# Nanobody variants against a Christensenella UPF0102 protein

The target is UPF0102 protein HMPREF3293_02274, from Christensenella.

Target sequence: MTDAMRLGKAGENMVCRYVLQKGMKLLARNYRAGKGEVDLIALDGKTVVFIEVKTRSNMNFGTAAEAVGYRKQQILIQTAQRYIAEHRLYDSNIRFDVAEVYPKEGSRLNYIENAFGVN

Starting nanobody, numbered sequentially along the chain: EVQLVESGGGLVQPGGSLTLSCAASGFISSNNIMAWYRQAPGKKRELVAGITYFGIAIYADSVKGRFTISRDNAKNSVYLQMNSLRAEDTAVYYCAAIEGNFITQRSNFDYWGQGTLVTVSS

Modelled complex:
Amino acid sequence: MTDAMRLGKAGENMVCRYVLQKGMKLLARNYRAGKGEVDLIALDGKTVVFIEVKTRSNMNFGTAAEAVGYRKQQILIQTAQRYIAEHRLYDSNIRFDVAEVYPKEGSRLNYIENAFGVN
Amino acid sequence: EVQLVESGGGLVQPGGSLTLSCAASGFISSNNIMAWYRQAPGKKRELVAGITYFGIAIYADSVKGRFTISRDNAKNSVYLQMNSLRAEDTAVYYCAAIEGNFITQRSNFDYWGQGTLVTVSS
Repeated sequence: MTDAMRLGKAGENMVCRYVLQKGMKLLARNYRAGKGEVDLIALDGKTVVFIEVKTRSNMNFGTAAEAVGYRKQQILIQTAQRYIAEHRLYDSNIRFDVAEVYPKEGSRLNYIENAFGVN
Repeated sequence: EVQLVESGGGLVQPGGSLTLSCAASGFISSNNIMAWYRQAPGKKRELVAGITYFGIAIYADSVKGRFTISRDNAKNSVYLQMNSLRAEDTAVYYCAAIEGNFITQRSNFDYWGQGTLVTVSS
């Protein structure tokens, strides 16, 4: 496992703990379908939450929410649609969140609800 | 204005197959969703199947495994392949569309075709 893979795994674990602490139920990790992947999928009440995890190495800081560009958003939306179809969750509310994590800087986490939406 | 024209309806025997087509024009963007609804006499209009621009489909429970929705984005057309037809599939089938990138059972469709009749009878 490369250092980048270890850092990414640590970041995902941090977000996983965060969502559980918030009272969400974890539904899936690293869900892959079609051309996309969703890092974490959780249930917050009756809302299915699709979470993109952006892990930073502490070298340079920026906003993770600004880094999820239009193309990536479209891939995430398509992947979410596949998850909804696969699990027949057609009447659920959905939400897209972004978690920015800094595992090496005191394990900081910046969690952004409703980072982007569907059309 | 988006316009939708359905075709392919007709009379078919139980257990038979039929393909419905819908040609669309006038979309502003390639972010559009197309769907098939049906309405039997005295019943509410119900979603049969929907498909996103990128080909992800959803289906009503009553048709899953028997019907397949597909689309051809180059022709702005959507198709409904109906297999193993039953008498309860008898209805007017409507093509519907909306500008958008995500579909649920709560989606409100803006554009509708005139409908095509499918009758399943022996």

Every structure and every effect on binding described here is computed by a predictive model rather than measured.

## CDR2, CDR3 and the target's helical face

Problem: Round 1 makes Phe54Asn/Ile58Asp in the binder's CDR2. Is predicted binding better than that of the starting design, our running best?

Solution: No, it declines. Originally, Phe54 rests against target Gln78, and Ile58 against target Tyr90. With polar replacements, the binder cannot be placed reliably. Lost hydrophobic packing is a plausible cause, though either edit could be responsible.

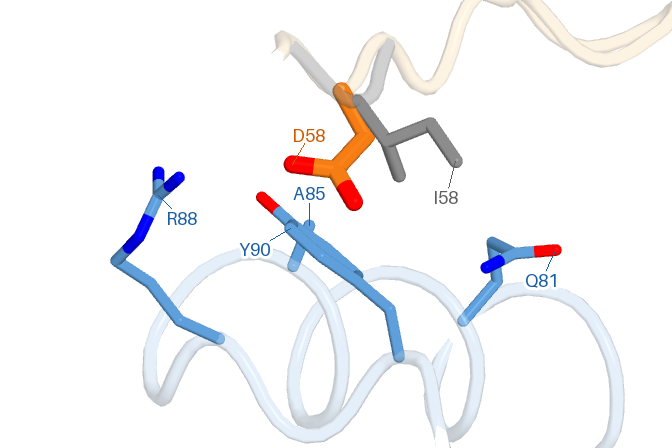
Ile58Asp is overlaid on the earlier pose, with the old side chain gray, the new one orange, and target Gln81, Ala85, Arg88 and Tyr90 blue. Throughout, dashed lines are the polar contacts of just the one model drawn; a bond that most other predictions lack is treated as absent in the text.

Problem: If you tried Asn101His/Arg106Lys in CDR3 for round 2, what would you anticipate?

Solution: A predicted decline. Binder Asn101 lies against target Ile77 and Asn119, hydrogen bonding to the latter's backbone. Binder Arg106 hydrogen bonds to target Asn93 and the backbone of Asp91. Both edits alter hydrogen-bonding geometry, which may explain why the variant's pose is uncertain.

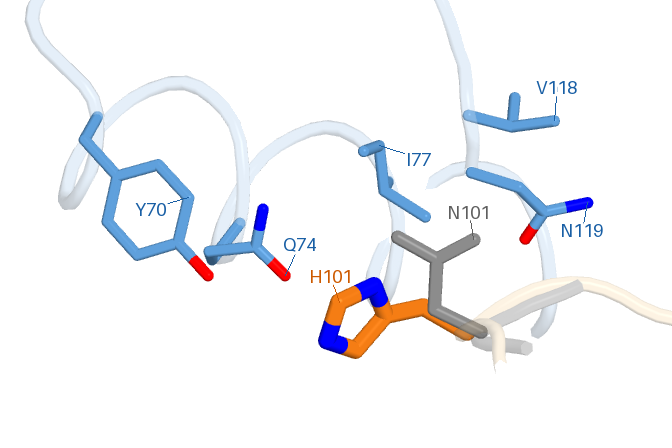
Asn101His is shown with target Gln74, Ile77, Val118 and Asn119.

Problem: Round 3 makes Asn101Ser alone. What verdict describes the predicted consequence for binding?

Solution: Decline. No dependable pose emerges. Serine is polar but shorter than asparagine, so it may fail to reach both Ile77 and the Asn119 backbone on the target.

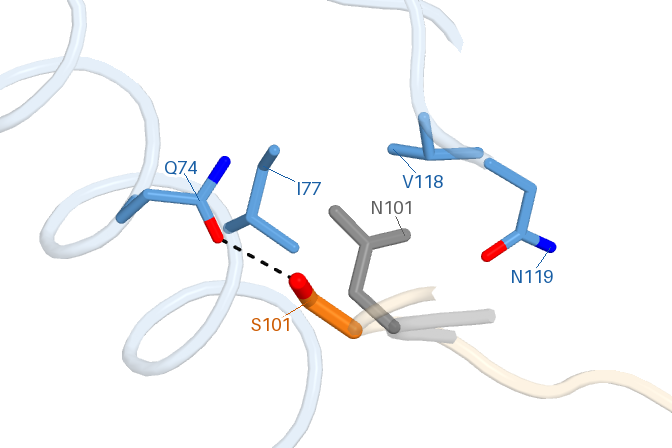
Asn101Ser appears beside target Gln74, Ile77, Val118 and Asn119.

Problem: Does round 4's Asn31Ile/Phe102Tyr, in CDR1 and CDR3, leave binding intact?

Solution: No, it impairs predicted binding. Binder Asn31 only grazes the target, whereas Phe102 nestles among target Ile77, Ala80, Gln81, Ile84, Ile94 and Val118. The variant has no convincing placement. Burying a hydroxyl in this largely nonpolar pocket could be costly, although the tyrosine is not tested alone.

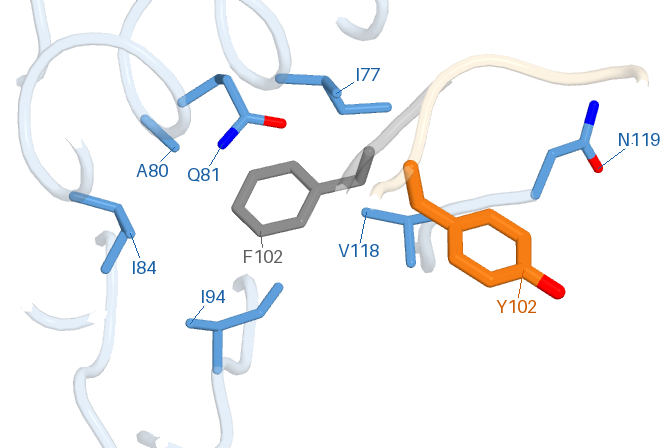
Phe102Tyr is overlaid on the earlier pose among target Ile77, Ala80, Ile84, Ile94 and Val118.

Problem: Compared with the running best, does round 5's Asn31Gly/Ile56Val, in CDR1 and CDR2, improve binding?

Solution: No, modelled binding declines. Binder Ile56 lies across the target's helical Gln78, Gln81 and Arg82. Valine may cover less of that surface, and glycine may loosen CDR1, but the new pose is too uncertain to tell.

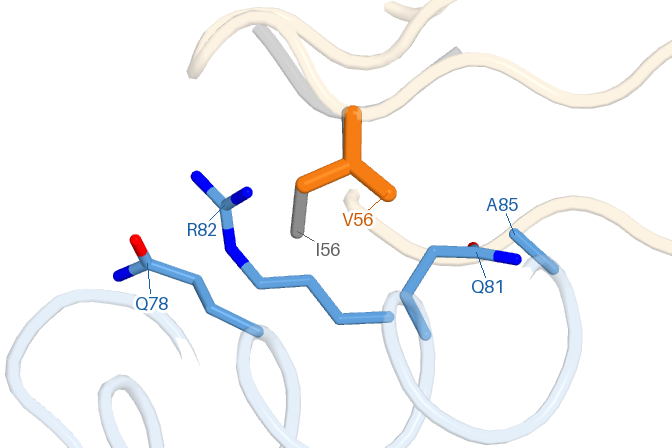
Ile56Val is shown with target Gln78, Gln81, Arg82 and Ala85.

Problem: What would you expect from Ile56Leu/Thr104Asp, in CDR2 and CDR3, in round 6?

Solution: A computed decline, with the pose unresolved. Leucine branches differently from the isoleucine that fits the target helix, while aspartate puts a charge where binder Thr104 meets target Tyr90. Either could disturb the fit.

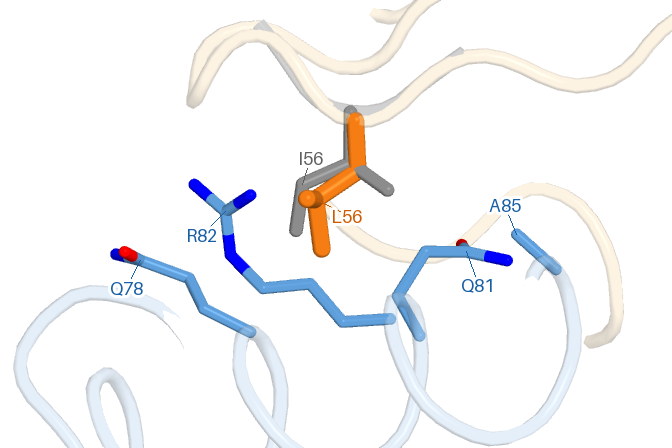
Ile56Leu is overlaid on the earlier pose beside target Gln78, Gln81, Arg82 and Ala85.

Problem: What is predicted for round 7's Gly100Leu/Gln105Leu in CDR3?

Solution: Decline. Binder Gly100 just brushes target Asn119, while Gln105 leans on target Tyr90 and shares a backbone hydrogen bond with it. The leucines might crowd or reshape the loop, but there is no reliable pose to check.

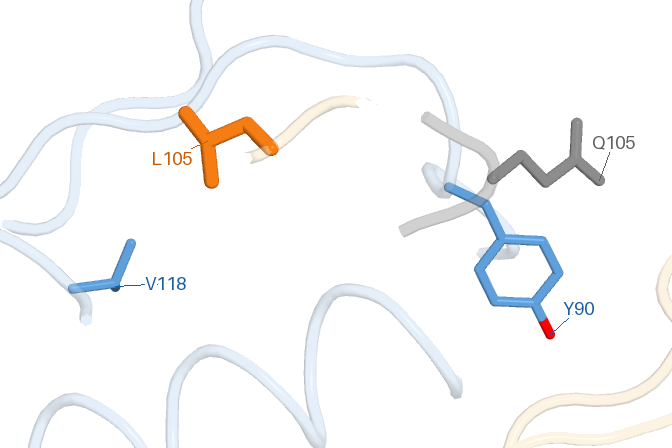
Gln105Leu is overlaid on the earlier pose near target Tyr90 and Val118.

Problem: Does binding hold up under round 8's Phe54Ile/Gly100Ala, in CDR2 and CDR3?

Solution: No, it is predicted to weaken, and the binder's placement becomes doubtful. Isoleucine removes the flat ring lying on target Gln78, and alanine restricts the CDR3 backbone. Either might matter. The starting design remains the running best.

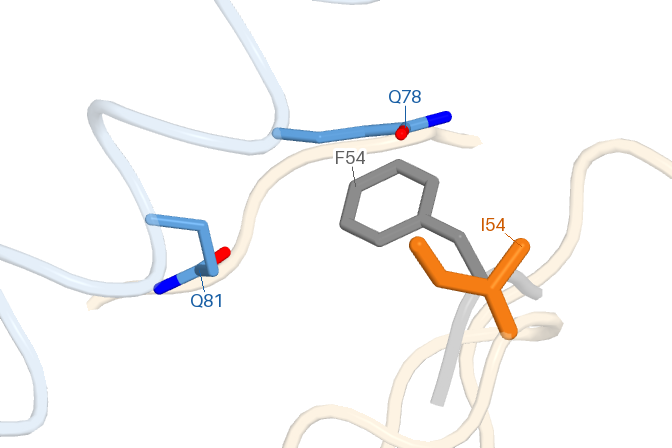
Phe54Ile appears with target Gln78 and Gln81.

## The end of CDR2 and the base of CDR3

Problem: Round 9 makes Tyr59Leu/Ile98Lys, in CDR2 and CDR3. Does this version improve on the running best?

Solution: Yes, predicted binding improves greatly, and both edits are carried forward. Binder position 59 keeps its backbone hydrogen bond to target Arg88 and adds one to Tyr90 in the same target loop. Binder Lys98 skims target Asn119, where Ile98 had no lasting contact, and the backbone of binder Asn101 gains a hydrogen bond to Asn119. These backbone gains suggest better-seated loops, though neither edit can be credited alone.

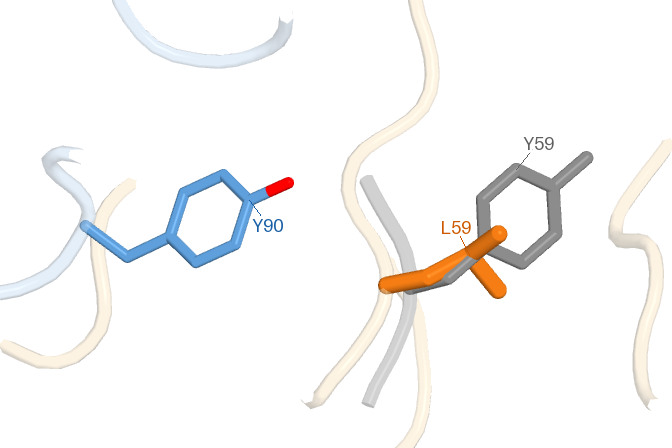
Tyr59Leu is shown beside target Tyr90.

## Between the target's helix and C-terminus

Problem: What outcome would you anticipate from Phe54Tyr/Asn101Arg, in CDR2 and CDR3, in round 10?

Solution: A predicted improvement, giving a new running best. Binder Tyr54 keeps a ring against target Gln78 and adds a hydrogen bond to Gln74. Binder Arg101 still touches target Ile77, now also lies along Val118, and hydrogen bonds to Gln74 and the backbone of Gly117, Val118 and Asn119. Its backbone pairing shifts from target Asn119 to Val118.

Elsewhere, binder Asn31 gains a hydrogen bond to target Tyr70, while binder Leu59 loses its bond to Tyr90. Arginine's length and hydrogen-bond donors seem suited to bridging helix and C-terminus, but the gain belongs to the pair of edits.

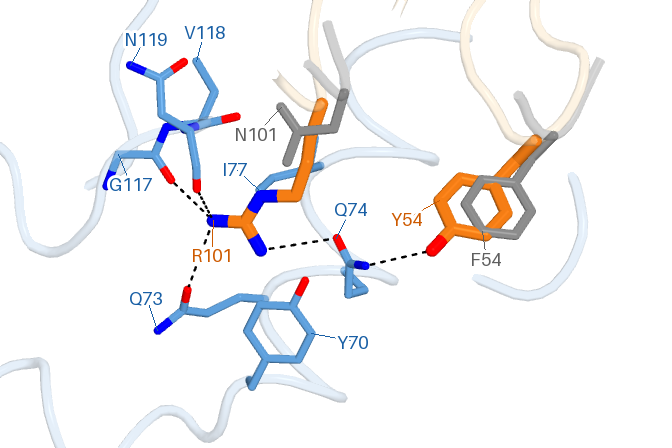
Phe54Tyr/Asn101Arg is shown with target Gln74, Ile77, Gly117, Val118 and Asn119.

Problem: Which word sums up the modelled effect of round 11's Ile103Tyr in CDR3?

Solution: Decline, and a steep one. Binder Ile103 hydrogen bonds to target Gln81 through its backbone, which tyrosine could also do, yet the variant finds no trustworthy pose. The contacts do not explain this loss.

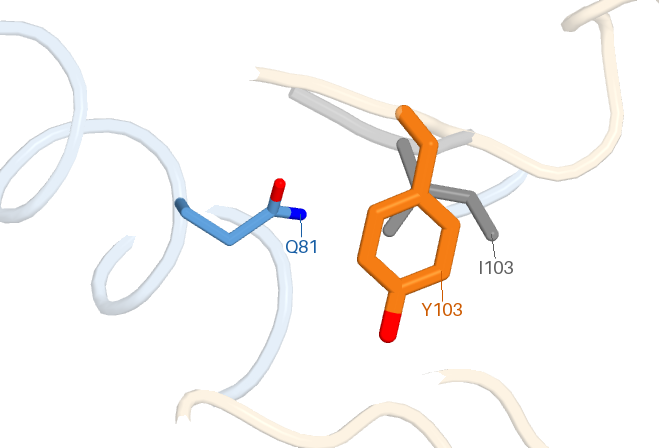
Ile103Tyr appears beside target Gln81.

Problem: Does round 12's Phe102His, in CDR3, leave binding intact?

Solution: No, it severely impairs predicted binding and leaves the pose undetermined. Histidine is smaller and more polar than phenylalanine, so it probably suits the pocket around target Ile77, Ile94 and Val118 poorly. That reading also fits the tyrosine in round 4, and here the edit stands alone.

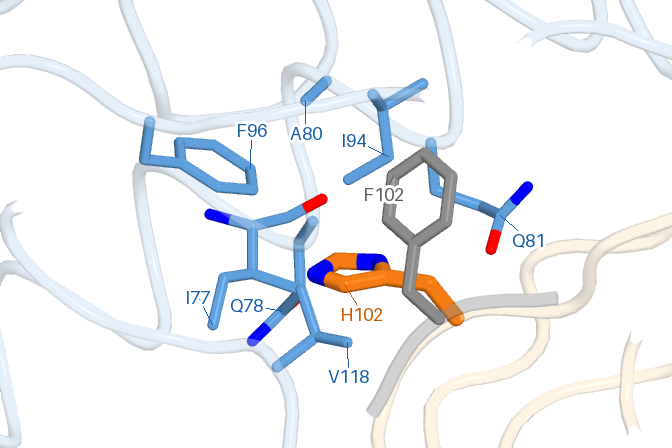
Phe102His is overlaid on the earlier pose among target Ile77, Ala80, Ile94, Phe96 and Val118.

Problem: Against the running best from round 10, does round 13's Gly100Ser in CDR3 improve binding?

Solution: Yes, computed binding improves, and the edit is kept. Glycine hardly reaches target Val118 and Asn119, whereas serine hydrogen bonds to Asn119. Binder Arg101 gives up its bond to that residue's backbone, and binder Arg106 settles against target Ser92. A small polar side chain appears useful here. The leucine and alanine tried earlier lack the hydroxyl, though both came with other edits.

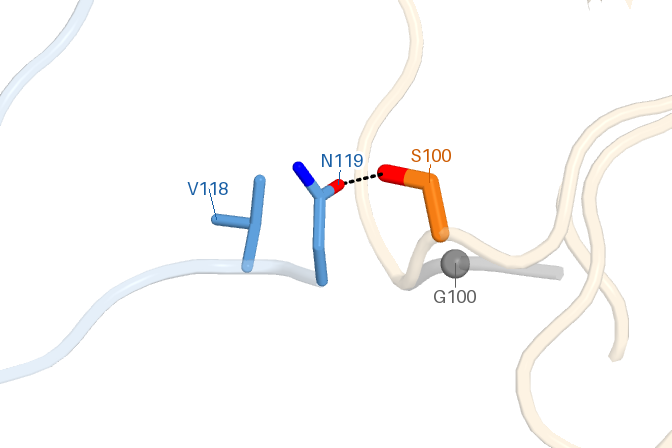
Gly100Ser is shown with target Val118 and Asn119.

Problem: Suppose you make Arg101Phe in CDR3 for round 14. What happens to binding?

Solution: A large predicted decline, with no credible pose, so arginine stays. In the running best, its side chain hydrogen bonds to target Gln73, Gln74 and the Gly117 backbone. Phenylalanine offers bulk but cannot make those bonds. Alongside the serine and histidine variants, this suggests that reach and polarity both matter.

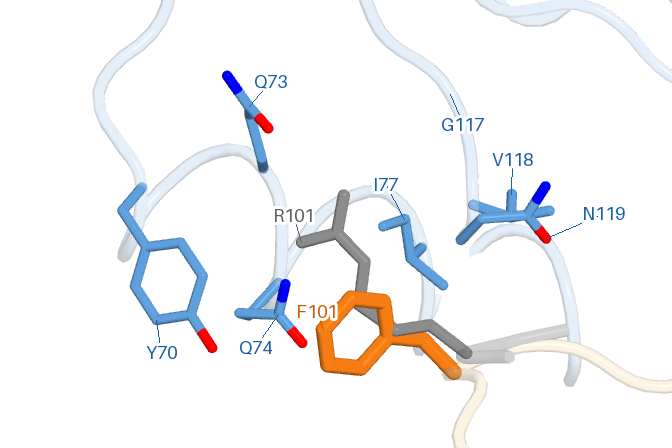
Arg101Phe appears among target Gln73, Gln74, Ile77, Gly117 and Val118.

## The rim near target Tyr90

Problem: What is the predicted effect of round 15's Leu59Val/Ser107Thr, in CDR2 and CDR3?

Solution: Improvement. Both edits are kept. Binder Val59 loses leucine's backbone hydrogen bond to target Arg88 and only brushes Tyr90, while binder position 107 makes no persistent contact before or after. The contacts at these positions do not account for the gain.

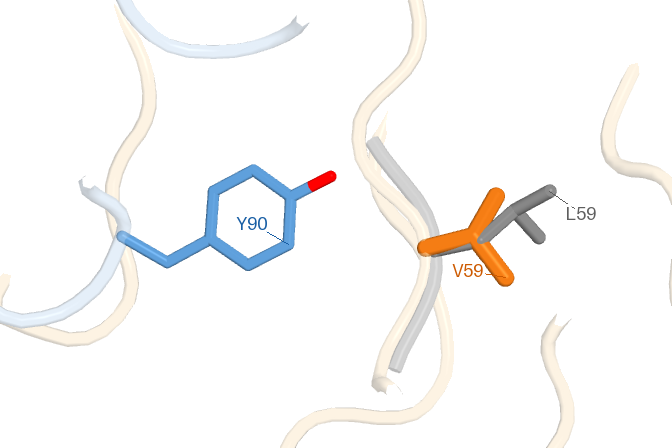
Leu59Val is shown beside target Tyr90.

## The whole interface

The best design overall carries Phe54Tyr/Tyr59Val/Ile98Lys/Gly100Ser/Asn101Arg/Ser107Thr and is predicted to bind far better than the start.

Final sequence: EVQLVESGGGLVQPGGSLTLSCAASGFISSNNIMAWYRQAPGKKRELVAGITYYGIAIVADSVKGRFTISRDNAKNSVYLQMNSLRAEDTAVYYCAAKESRFITQRTNFDYWGQGTLVTVSS

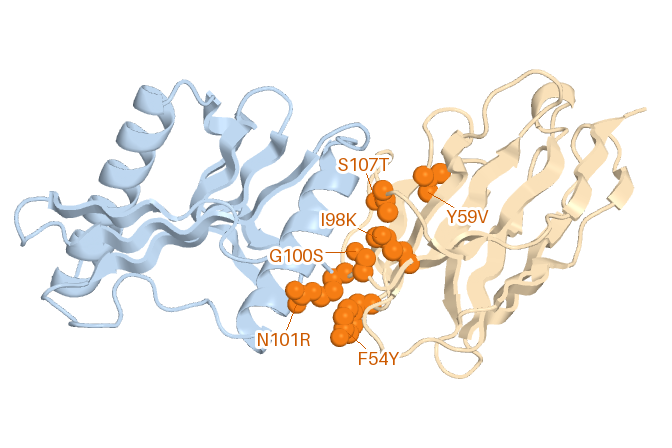
The final complex shows the target in pale blue and the binder in pale orange, with side chains that differ from the start as orange spheres.

What does this target want from a binder? The predictions favor a hydrophobic anchor with polar neighbors in CDR3. Binder Phe102 fills the nonpolar pocket, the long Arg101 links target Gln73 and Gln74 to the C-terminal backbone, and the small Ser100 hydrogen bonds to target Asn119. Single edits support each of these choices, as well as keeping Ile103.

Support elsewhere comes from paired edits and is less certain. The predictions favor an aromatic ring at binder position 54 and isoleucines at 56 and 58 along the target helix, with Asn31 hydrogen bonding to target Tyr70 and Gln74. Binder Gln105 rests on target Tyr90, and in the final model Arg106 forms a salt bridge with target Asp91. An aliphatic residue at binder position 59, lysine at 98 and threonine at 107 accompany gains despite little direct contact in that model.

The predictions disfavor a polar ring at binder position 102, a short or purely hydrophobic side chain at 101, tyrosine at 103 and, more tentatively, small polar replacements for the hydrophobic residues of CDR2.